User: What is the target, and where does this antibody Fv sit on it?

Target: MLEVIKIKRVNFDISLPIKGMQKGKKYKVELNDDATFLEALAMVDKQELENPQGSLFPINEGYIHNYLQLFVNLEDNYIYDDVGIYAYGPDENGLMRKFNPIRDNVEFNVYPDSVIQLQPDVGC

Starting Fv: VH: QVQLVQSGAEVKKPGASVKVSCKASGYTFTSYWMHWVRQAPGQGLEWMGWINPKDGITNYAQKVQGRVTMTADTSTSTAYMDLRSLRSDDTAVYYCARLSKRRNGSVWGQGTTVTVSS VL: DIVMTQTPLSLSVTPGQPASISCKSSQSLVTLVGANRLQWYLQKPGQPPQLLIYERSVRYSGVPDRFSGSGSGTDFTLKISRVEAEDVGIYYCMQKLLLTYTFGQGTKVEIK

Advisor: The target is a cyclophilin-like domain-containing protein from Candidatus Lokiarchaeota, or one domain of it. The site is mostly loops, with hydrophobic residues such as L70 and F71 and an acid-rich stretch from E75 to D82.

Every structure and outcome here comes from computation rather than an assay. HC and LC mark the binder's heavy and light chains, and numbering is sequential along each chain.

User: The first step is LC A35E. What happens?

Advisor: LC A35, in CDR-L1, only grazes target D82. Computed binding goes down sharply, with no reliable pose. Glutamate probably repels the nearby aspartate. The starting design remains the current lead.

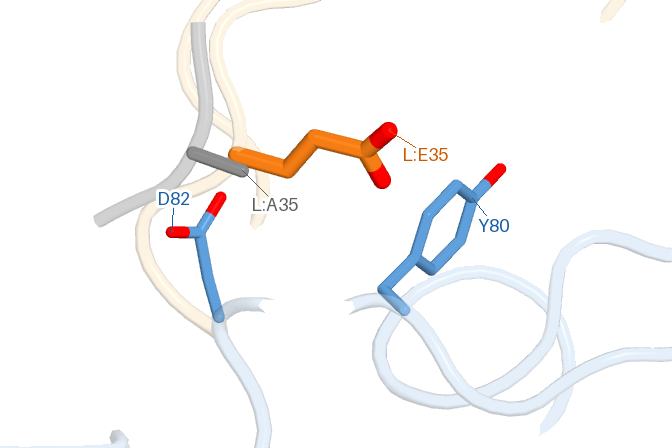
LC A35E near target Y80 and D82, with the old side chain gray, the new one orange and target residues blue. In every panel, a dashed line is a polar contact in that particular model; a bond that most other predictions lack is treated as absent in the text.

User: And LC L99Y, in CDR-L3?

Advisor: The leucine rests against target Q69. Tyrosine is predicted to be deleterious and is dropped. Its placement is uncertain, though the ring may be too bulky here.

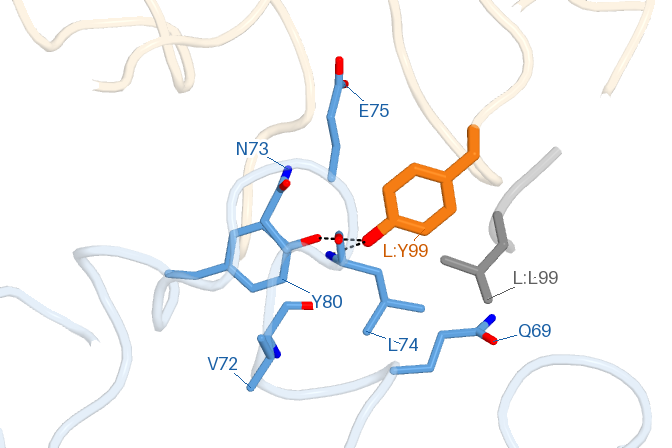
LC L99Y with target Q69, N73, L74 and their neighbors.

User: What about HC Y32G?

Advisor: This CDR-H1 tyrosine has no consistent contact with the target. The mutation is expected to hurt badly and is set aside. No dependable pose emerges, and contacts do not explain the loss, although glycine might loosen the loop.

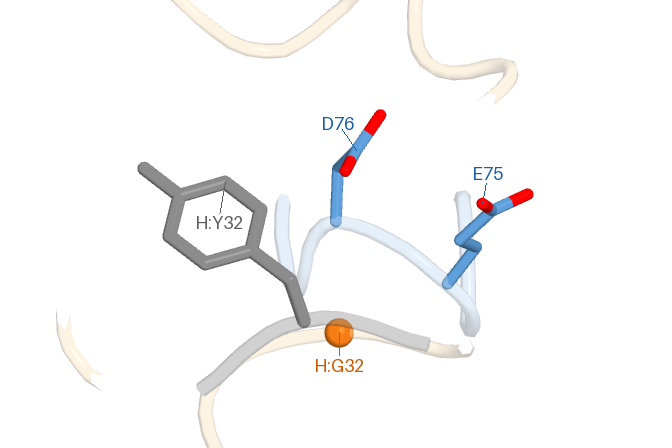
HC Y32G with target E75 and D76.

User: How does HC K54R + LC L98I fare?

Advisor: HC K54, in CDR-H2, brushes target E107, while LC L98, in CDR-L3, lies against target Y63. The variant is predicted to bind more tightly and becomes the current lead. Arginine forms a salt bridge with target E107, isoleucine keeps the Y63 contact, and LC V33 gains packing against target P120. The bridge plausibly helps, but neither mutation is tested alone.

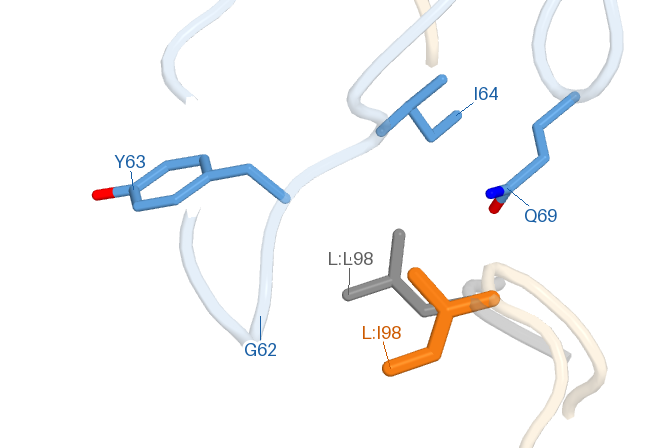
LC L98I with target G62, Y63, I64 and Q69.

User: What does HC K101L + LC V33R do?

Advisor: HC K101, in CDR-H3, contacts target Y78 and hydrogen-bonds through its backbone to target D76. LC V33, in CDR-L1, nestles among target L70, F71, V83 and P120. The pair is computed to be strongly unfavorable and is discarded. The pose is unresolved. Putting a charge in that hydrophobic pocket is a likely cost, though either mutation could contribute.

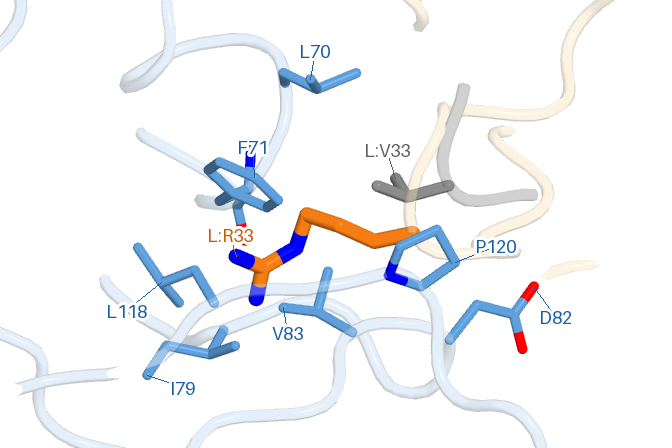
LC V33R among target residues including L70, F71, V83 and P120.

User: And HC H35A, in CDR-H1?

Advisor: The histidine presses against target E75 and hydrogen-bonds to it. Computed binding goes down steeply, so histidine stays. There is no trustworthy pose, but alanine presumably leaves the carboxylate short of a partner.

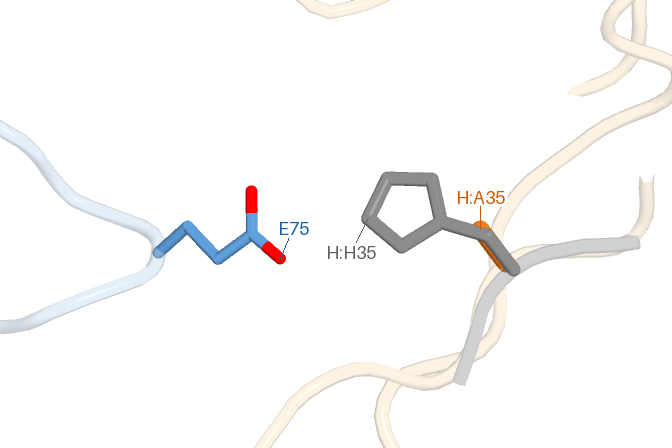
HC H35A with target E75.

User: What about LC Q27Y + LC V33K, both in CDR-L1?

Advisor: LC Q27 has no stable target contact at this stage, and LC V33 occupies the hydrophobic pocket. This variant is predicted to bind far more weakly and is not kept. It cannot be placed reliably. Lysine, like arginine, probably suits the pocket poorly, though the tyrosine's effect cannot be separated.

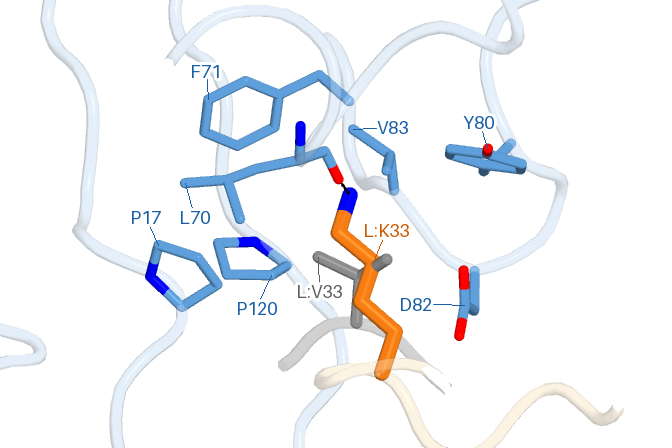
LC V33K with target L70, F71, V83, P120 and nearby residues.

User: What happens with LC A35N?

Advisor: The alanine still just reaches target D82. Asparagine is predicted to be beneficial and joins the current lead. It packs against target Y80 and D82. The contrast with glutamate suggests that a neutral amide adds contact without repelling the acid.

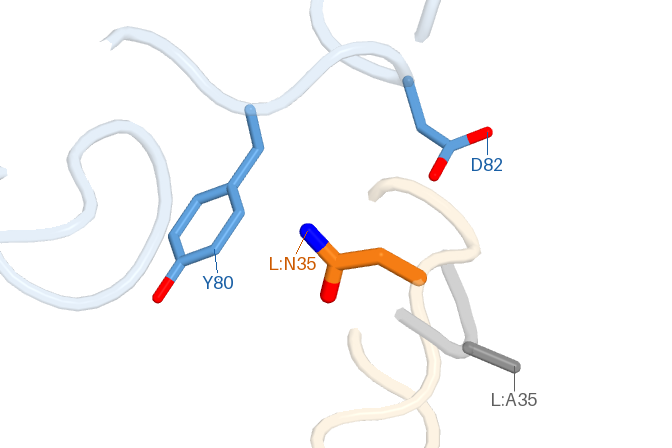
LC A35N with target Y80 and D82.

User: And HC W33N?

Advisor: This CDR-H1 tryptophan lies across target L74 and E75. The mutation is computed to be highly unfavorable, so the current lead stands. No clear pose results, and the small amide probably cannot replace the ring's broad packing surface.

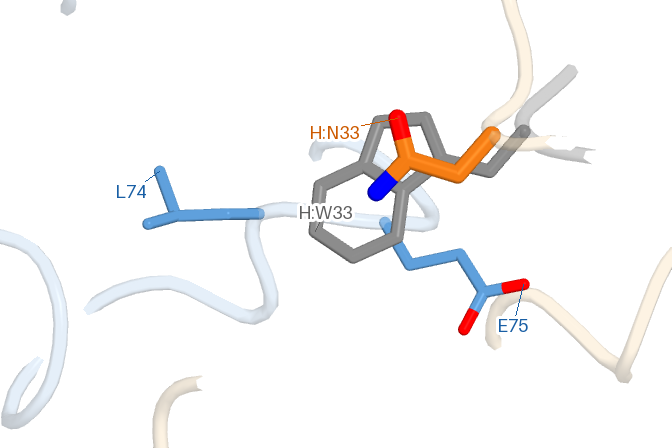
HC W33N with target L74 and E75.

User: How about HC L99N + LC V33W?

Advisor: HC L99, in CDR-H3, skims target E75, and LC V33 sits in its pocket. Together the mutations are expected to hurt greatly, and both are dropped. The binding geometry is uncertain. Tryptophan may overfill the pocket, asparagine may unsettle CDR-H3, or both.

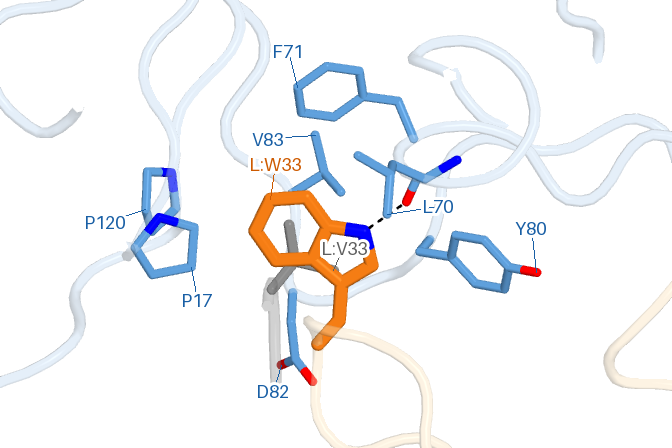
LC V33W with target residues including L70, F71, V83 and P120.

User: What does HC R102N do?

Advisor: In the current lead, this CDR-H3 arginine forms a salt bridge with target D76. Replacing it is predicted to be severely deleterious, so it stays. No convincing pose emerges, but losing a positive charge beside the acidic stretch is a likely cause.

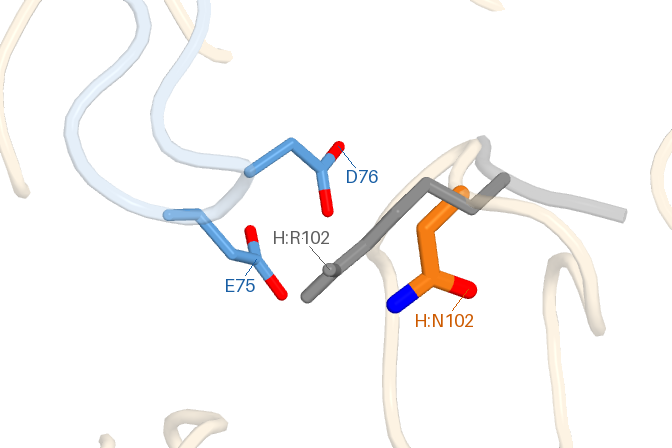
HC R102N with target E75 and D76.

User: And LC K96D?

Advisor: This CDR-L3 lysine forms a salt bridge with target E75. Computed binding goes up, making the variant the current lead. The aspartate itself only brushes target N73. Elsewhere, HC R102 gains a salt bridge with target D81, HC R103 gains hydrogen bonds to the backbone of target E75 and D76, and HC K101 loses its packing against target Y78. The benefit seems indirect, with a rearranged CDR-H3 outweighing the lost bridge.

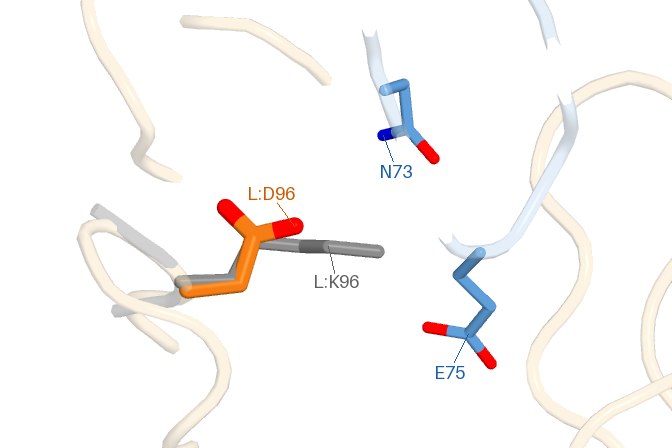
LC K96D with target N73 and E75.

User: What about HC K101V + LC I98L?

Advisor: The backbone of HC K101 hydrogen-bonds to target D76, and LC I98 contacts target Y63. The variant is predicted to bind much more weakly and is set aside. Valine keeps the backbone bond, while leucine shifts to target I64. Hydrogen bonds to the target backbone disappear, from HC R103 to D76 and from LC R37 to Q69 and L70. This suggests a wider shift that cannot be assigned to either mutation.

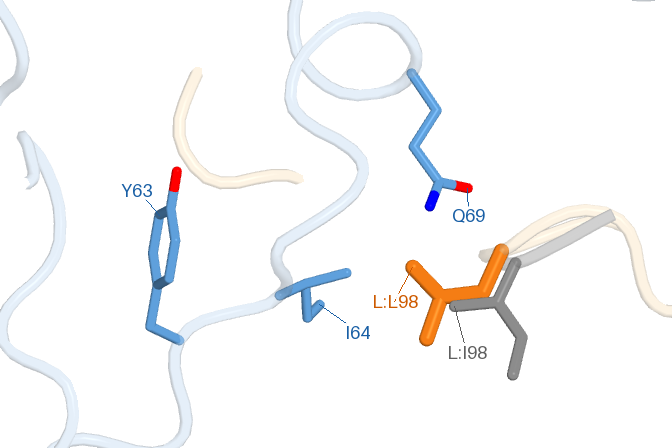
LC I98L with target Y63, I64 and Q69.

User: And HC R103G + LC Y101K?

Advisor: HC R103, in CDR-H3, forms a salt bridge with target D76 and bonds to the backbone there and at E75. LC Y101, in CDR-L3, hydrogen-bonds to target E75. The pair is computed to be very unfavorable and is discarded. Neither new residue holds a target contact. LC T31 picks up target L70, while LC L99 loses target Q69. A poorer grip on the acidic loop probably explains the combined loss.

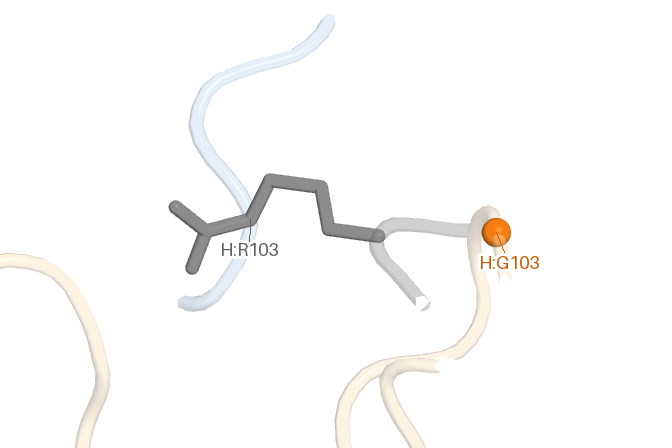
HC R103G, with no target residue near enough to draw.

User: Which design comes out best?

Advisor: The one carrying HC K54R + LC A35N + LC K96D + LC L98I, which has a confidently modelled interface and is predicted to bind far more tightly than the start.

Its sequence: VH: QVQLVQSGAEVKKPGASVKVSCKASGYTFTSYWMHWVRQAPGQGLEWMGWINPRDGITNYAQKVQGRVTMTADTSTSTAYMDLRSLRSDDTAVYYCARLSKRRNGSVWGQGTTVTVSS VL: DIVMTQTPLSLSVTPGQPASISCKSSQSLVTLVGNNRLQWYLQKPGQPPQLLIYERSVRYSGVPDRFSGSGSGTDFTLKISRVEAEDVGIYYCMQDLILTYTFGQGTKVEIK

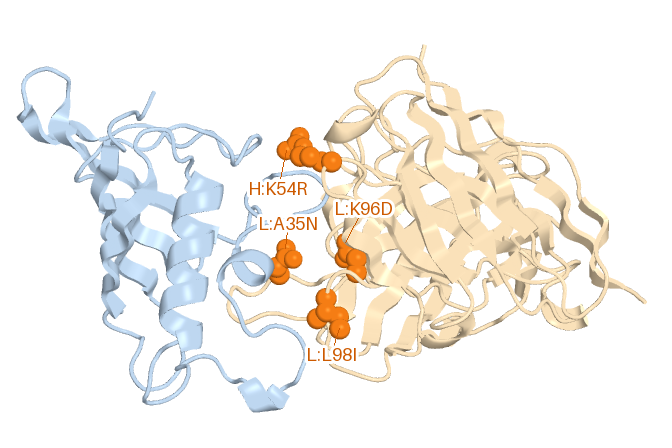
The final complex, with the target pale blue, the binder pale orange and side chains that differ from the start as orange spheres.

User: So what does this target want from a binder?

Advisor: The predictions favor hydrogen-bond donors and positive charges facing the target's acids: HC H35 and LC Y101 at E75, HC R103 at D76, HC R102 at D81 and HC R54 at E107. They also favor a broad aromatic at HC W33, a neutral amide at LC N35, a compact hydrophobic residue at LC V33, and aliphatic side chains at LC I98 and LC L99. Support for HC R54, HC R103, LC V33, LC I98 and LC Y101 rests on modelled contacts and paired mutations only.

They disfavor charge or bulk in the pocket around target F71, glutamate at LC 35, tyrosine at LC 99 and glycine at HC 32. Charge matching alone is an incomplete guide, since at LC 96 they prefer aspartate to a salt-bridging lysine.